# Minibinder design against a DUF2299 domain-containing protein

The site on this Sulfolobaceae DUF2299 domain-containing protein poses a mixed chemical problem. Its strands expose methionines and aliphatic side chains, interspersed with polar groups and bordered by charged loops. A binder has to cover the nonpolar surface while giving partners to the polar groups it takes out of water.

Target sequence: MNSKSNDNKILEWVKELGLTTNTPPQAREPFHIVAIPPQNAGPALEIVRPPNQNIYLVVMGIGIHQAHQDGLRGMKQEDRKKFLTELKYDLLKMGVDFAFMPLEGEIPQAIQISRMLLAEDLTPNDFINAVYLVRNAGLYTIFKFSDTFGSTQNKFQAIRYT

Starting minibinder, 72 residues in three helices: MFLFILRYPSLTKQQKAEAIFTLLANSYRRLMAYYPDASEEKKQRIRDEFLKLNEYYFPDDEEISKEFKSIL

A model of the two together, with the target as the first chain:
Amino acid sequence: MNSKSNDNKILEWVKELGLTTNTPPQAREPFHIVAIPPQNAGPALEIVRPPNQNIYLVVMGIGIHQAHQDGLRGMKQEDRKKFLTELKYDLLKMGVDFAFMPLEGEIPQAIQISRMLLAEDLTPNDFINAVYLVRNAGLYTIFKFSDTFGSTQNKFQAIRYT
Amino acid sequence: MFLFILRYPSLTKQQKAEAIFTLLANSYRRLMAYYPDASEEKKQRIRDEFLKLNEYYFPDDEEISKEFKSIL
């Protein structure tokens, strides 16, 4: 099964999940879409197939609001470390790949969450599972910060292309 | 793939590379664990994908590229 056949399947599966798609204006990859939940029902995610690759990445970038970064700075070091360590363990248990950014340091600025899929033998169940794993981990992260530091006006941060 | 990381303005080039490396390494380990009974030909196809990802994301960083290859 060739890469364009899988690209088309992904577009149909995203449509069946009720997500709206955009192509980013600076997309460099042969396949790159932003998938947006309706009515601000959750953060957007991206699905990417890099050049000369037979893989798809399901990705969500979470920028940590400045007010929440300030909240982390105001915590005792022990409490901050406990909060961030517990979040890391929770993400590990959810079965997503993730990176705090920067990896080293006391205050993360952003978190990227992802799952990679082989295009070879790609099934609708594998794709849909990856989407929901990444989406749920992102929502969990956002709610974890909101529960601790309070809600912000920018509840779901996503890359928007207009 | 890592456009959010690459666009994040307050990260250094090294910090971005470390994040990308971490995500690629964990993706590789997860895929290999997901296909424990795959043929050696399929496992090699997976490694080849990651060799190409290594070239795509670390084309001018010999040290990071060498380290990434060592985990495959």

All structures and changes in binding described here come from computation, not measurement. Each variant is made from and compared with the reference, the best design so far, and its edits carry forward only if it becomes the new reference.

1. S27N gives a large predicted loss. In binder helix 2, serine hydrogen-bonds to target D97 and rests against target M116. Asparagine keeps the methionine contact but loses the bond, suggesting that its longer amide cannot reproduce the hydroxyl's geometry.

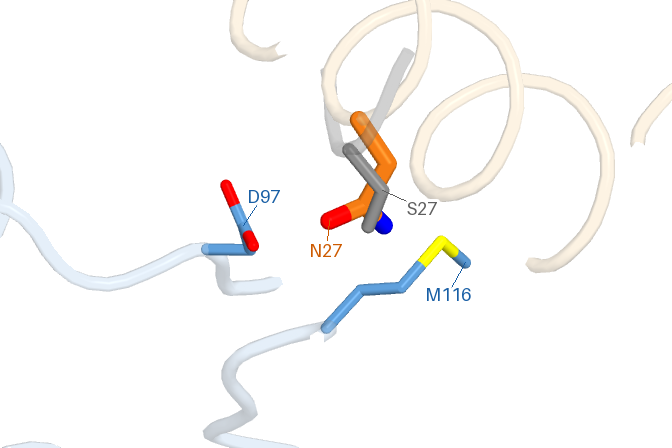
S27N beside target D97 and M116, with the old side chain gray, the new one orange and target residues blue. Dashes in these pictures mark polar contacts in a single prediction; the text follows the consensus of the predictions, so the two can differ.

2. With Y34K and Y35N, predicted affinity is higher, and this variant becomes the reference. At the end of helix 2, binder Y34 only grazes target D126, while Y35 lies against target L118. The new lysine sits near the like-charged target R115, and asparagine hardly reaches L118. These contacts do not explain the gain, and neither edit is isolated.

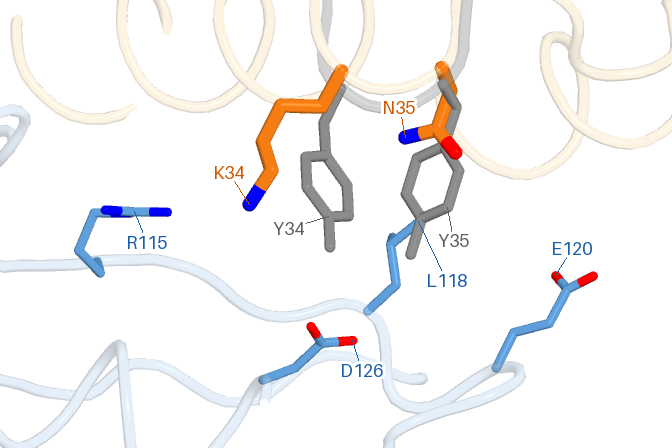
Y34K and Y35N with target R115, L118, E120 and D126.

3. F2R with L24P is predicted to bind much more weakly. In the binder's opening loop, phenylalanine contacts target Q26 and R28, whereas arginine brings a like charge to R28. Binder L24 makes little target contact, but proline there may distort helix 2. Either effect could be responsible.

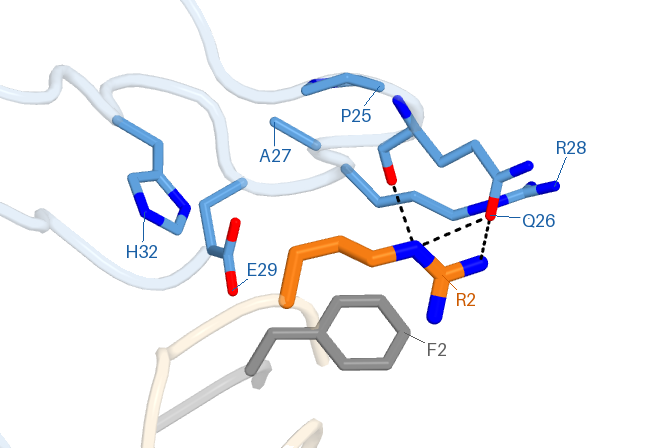
F2R near target Q26, R28 and E29.

4. T22V is predicted to be neutral. Threonine and valine have similar shapes, and both touch target L103 from helix 2, so the hydroxyl appears dispensable.

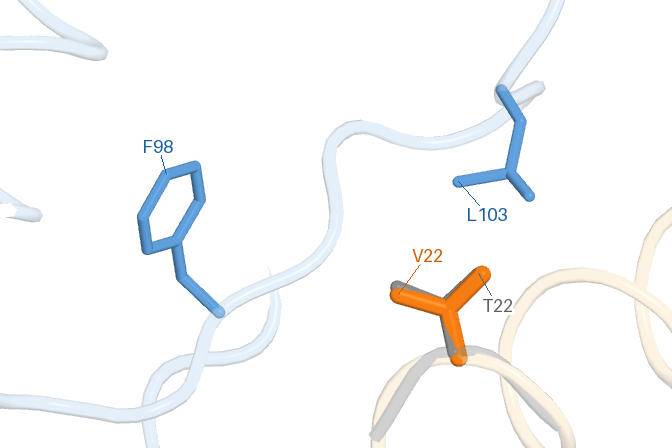
T22V beside target F98 and L103.

5. L23F and R45N together bring a large predicted loss. In the reference, binder L23 in helix 2 fits against target D97, F98, A99 and Q112, and binder R45 in helix 3 forms a salt bridge with target E120. The variant cannot be placed reliably on the target, so crowding by the ring and loss of the charge pair are only possible explanations.

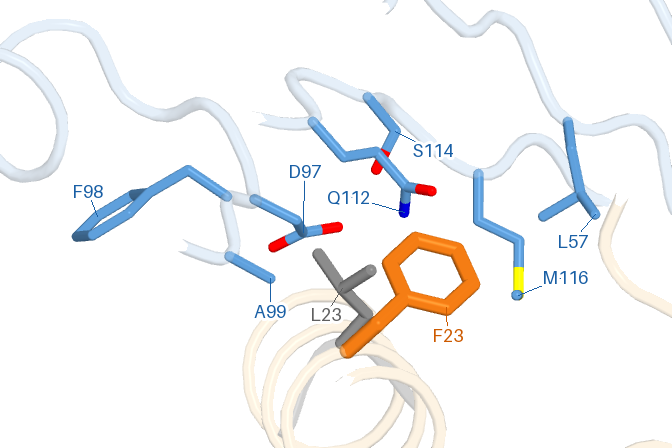
L23F among target D97, F98, A99 and Q112.

6. For L23P with L53I, predicted affinity is much lower. The edits replace the same helix 2 leucine and a helix 3 leucine that meets target P50 and Q53. No dependable binding arrangement emerges. Proline lacks the backbone hydrogen-bond donor a helix needs, making it a plausible but unproven cause.

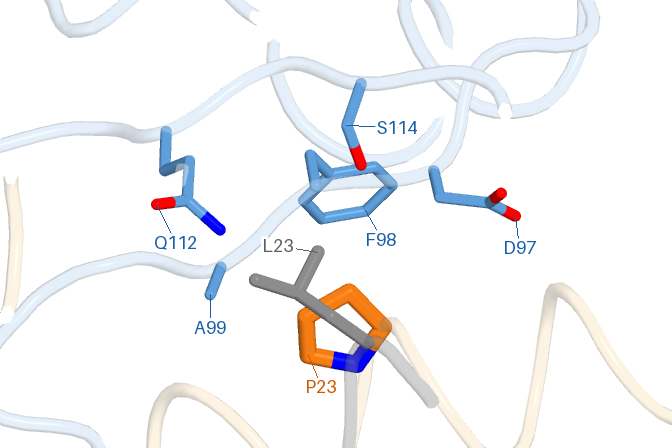
L23P among target D97, F98, A99 and Q112.

7. Y8Q is predicted to be beneficial and joins the reference. In the loop after binder helix 1, tyrosine contacts target Q109 and A110 and hydrogen-bonds to the Q109 backbone. Glutamine keeps only the A110 contact here, while binder K42 gains one with target E120. A smaller, flexible side chain may suit this loop, though the local contacts do not show why.

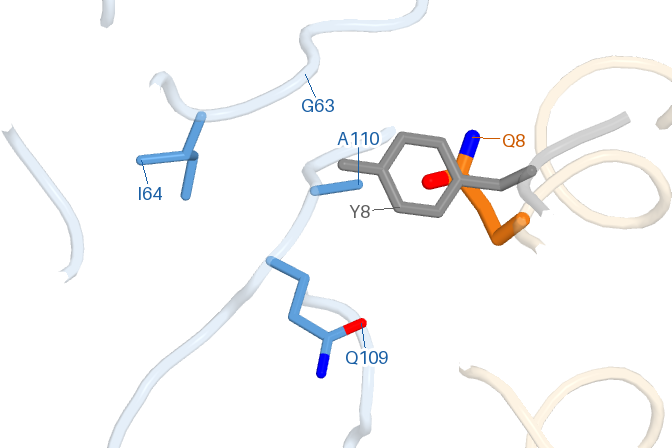
Y8Q beside target Q109 and A110.

8. L51A leaves predicted affinity about the same. Neither side chain at this helix 3 position makes lasting contact with the target, which probably explains the tolerance.

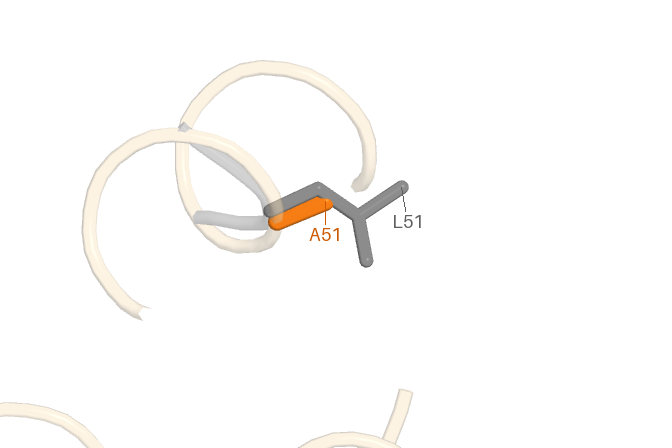
L51A, with no target residue close enough to draw.

9. M1Y with K52H is predicted to be strongly deleterious. The binder's flexible methionine lies among target V48, P50, I55 and L57. Tyrosine retains the backbone hydrogen bond to target E29, but its packing shifts to L57 and V59. In helix 3, histidine loses lysine's bond to the target N52 backbone, and binder K42 loses its salt bridge with target D121. Either edit may contribute.

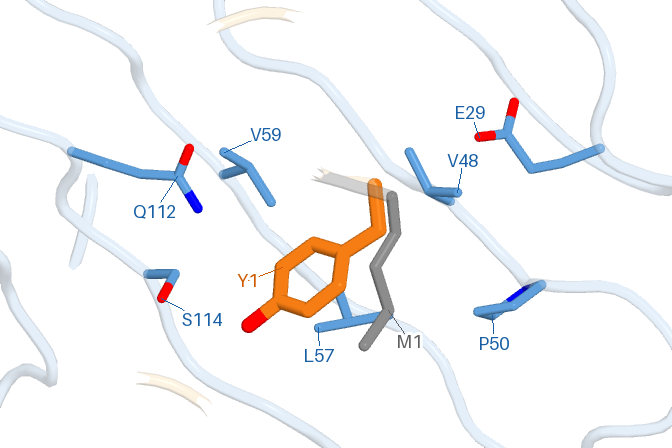
M1Y among target E29, V48, P50, L57 and V59.

10. A19Y and L53V produce a large predicted loss. In the reference, the small binder A19 in helix 2 touches target M101, and binder L53 meets target Q53 and I55. Tyrosine may be too bulky, or valine too short, but the modelled complex is too uncertain to tell.

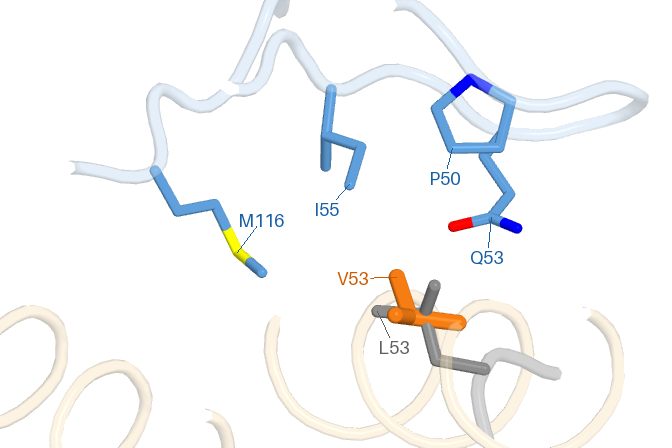
L53V near target P50, Q53, I55 and M116.

11. F4I with S27A is predicted to bind more weakly. From helix 1, binder F4 spreads over target G61, I62, M101, A110 and I159. Isoleucine keeps G61 and I159 and adds target Q112, but gives up the others. Alanine cannot hydrogen-bond to target D97, so both edits remove potentially useful interactions.

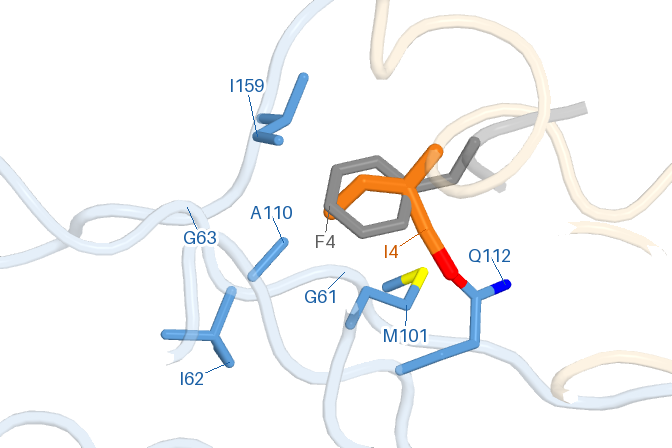
F4I among target G61, I62, M101, A110, Q112 and I159.

12. With F4T and S27I, predicted affinity is much lower. Threonine gains a backbone hydrogen bond to target Q112 but no longer reaches target I62, A110 or I159. Isoleucine puts hydrocarbon against target D97 in place of a hydroxyl, which may shield the carboxylate from water without offering it a partner.

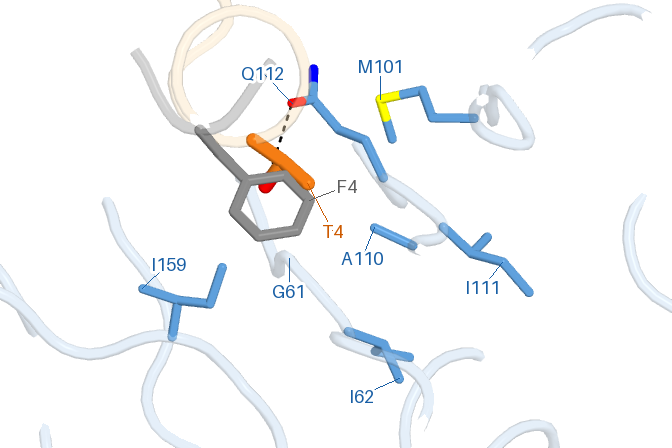
F4T among target G61, M101, A110 and Q112.

13. F4V gives a predicted loss. Like threonine, valine contacts target G61, M101 and Q112 and makes a backbone hydrogen bond to Q112, leaving I62, A110 and I159 behind. Binder Q15 and A19 also lose touch with target P102 and M101, respectively. This single edit suggests that a broad ring covers the surface around the glycine better than a short, branched side chain.

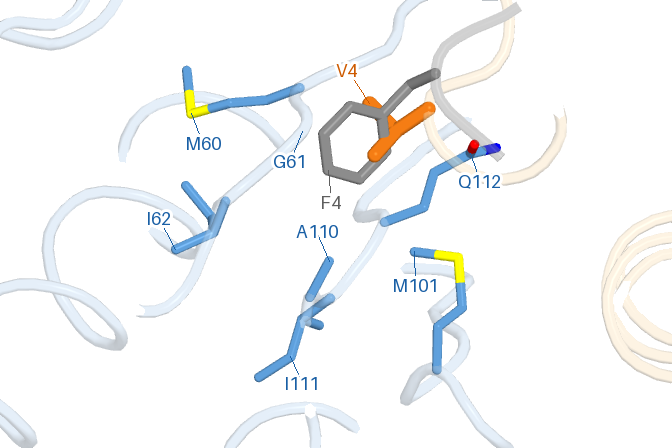
F4V among target G61, I62, M101, A110 and Q112.

14. S10Y with L23A is predicted to be strongly deleterious. In the binder loop, tyrosine trades serine's hydrogen bond to target Q109 for packing against target M101, P102 and Q109. Alanine holds none of leucine's contacts around target F98 and may leave a gap there, although its effect is not isolated.

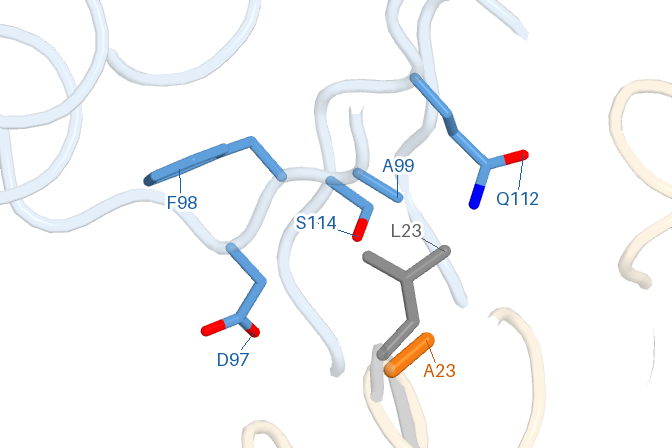
L23A with target D97, F98, A99 and Q112.

15. A19F with K34D is predicted to bind much more weakly. Phenylalanine reaches beyond target M101 to A99, F100, L103 and Q112, and aspartate turns a like-charge pairing with target R115 into a salt bridge. However, binder F4, I5 and Q15 lose their respective contacts with target I62, Q112 and P102. The ring may wedge the surfaces apart, which would also fit the variant containing A19Y.

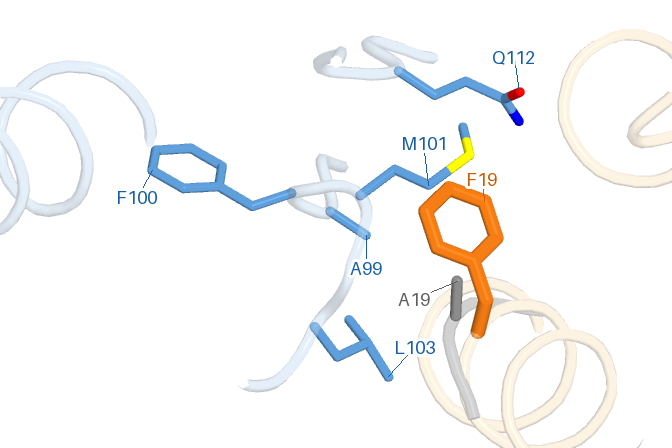
A19F among target A99, F100, M101, L103 and Q112.

16. L23I and Y56R yield a predicted gain, and both enter the reference. Isoleucine stays against target D97, F98 and A99, giving up Q112. In helix 3, arginine keeps tyrosine's contact with target P51 and adds a salt bridge to target E29. Binder R7 also gains a hydrogen bond to the target T162 backbone. The new charge pair is a plausible contributor, but the edits cannot be credited separately.

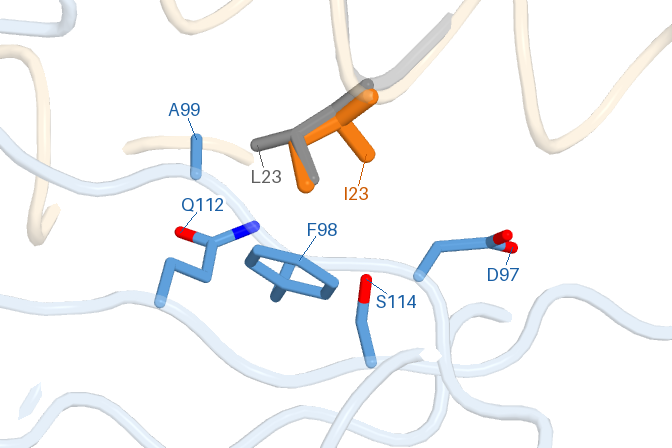
L23I among target D97, F98, A99 and Q112.

17. K34G with L53M is predicted to be neutral. Glycine removes the positive charge near target R115, while methionine keeps target Q53 and exchanges I55 for M116. Binder R56 loses contact with target P51. The effects may be small, or may cancel.

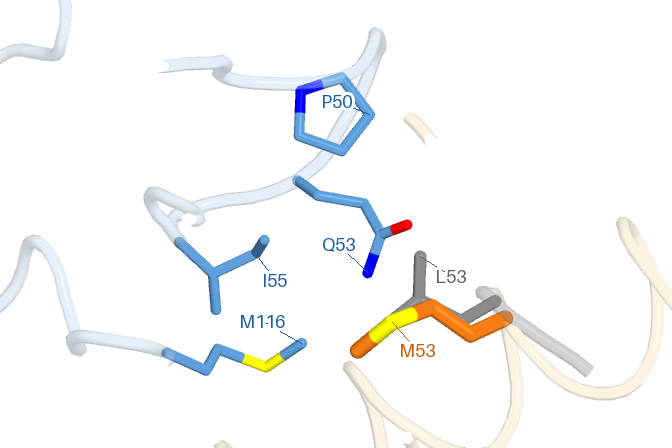
L53M near target P50, Q53, I55 and M116.

18. After L3P, predicted affinity is essentially unchanged. The contact moves from target Y161 to H32, and binder R7 loses its bond to target T162. Proline is probably tolerated because it sits at the start of helix 1, where its missing backbone donor matters little.

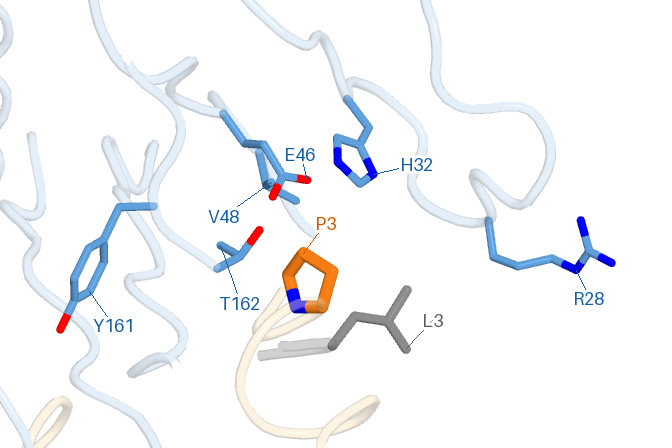
L3P near target H32, Y161 and T162.

19. S27E and E49D lead to a large predicted loss. Binder E27 hydrogen-bonds to target S114 and the M116 backbone, but places a negative charge beside target D97. In helix 3, the shorter D49 loses glutamate's side-chain bonds to target Q53 and the N54 backbone. Repulsion and lost reach may both contribute.

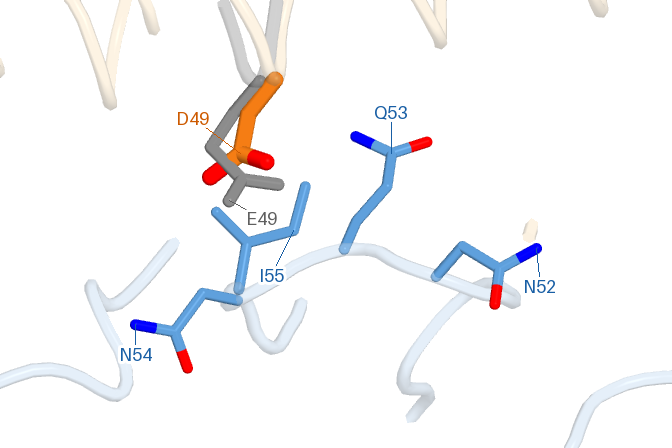
E49D beside target N52, Q53, N54 and I55.

The best design overall is variant 16, which carries Y8Q, L23I, Y34K, Y35N and Y56R. Its predicted affinity is much higher than that of the starting design, and its interface is modelled with confidence.

Final sequence: MFLFILRQPSLTKQQKAEAIFTILANSYRRLMAKNPDASEEKKQRIRDEFLKLNERYFPDDEEISKEFKSIL

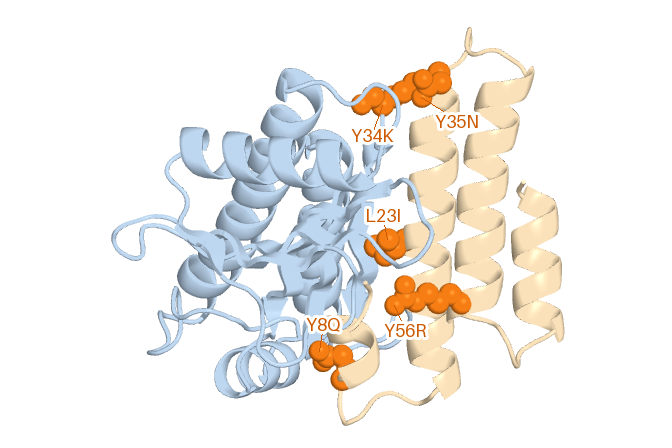
The final complex, with the target pale blue, the binder pale orange and side chains that differ from the start as orange spheres.

Against this target, the predictions most directly favor an aromatic ring at binder position 4, over target G61, I62 and M101, and a small hydroxyl at position 27, bonded to target D97. They also prefer glutamine to tyrosine at position 8, which hydrogen-bonds to target Q109 in the final model. Paired edits suggest, less firmly, methionine at binder position 1, a small residue at 19 and leucine or isoleucine at 23.

Around this core, the favored design pairs binder R30, K42, R45 and R56 with target D97, D121, E120 and E29, respectively, while binder E49 and K52 hydrogen-bond to the target loop from N52 to N54. None of these interactions is tested alone. Binder positions 3, 22 and 51 tolerate the substitutions tried.

The predictions argue against shrinking binder position 4 or replacing the hydroxyl at 27, and probably against bulk at 19 and proline within helix 2. Extra contacts alone do not assure a predicted gain when they come at the expense of this core.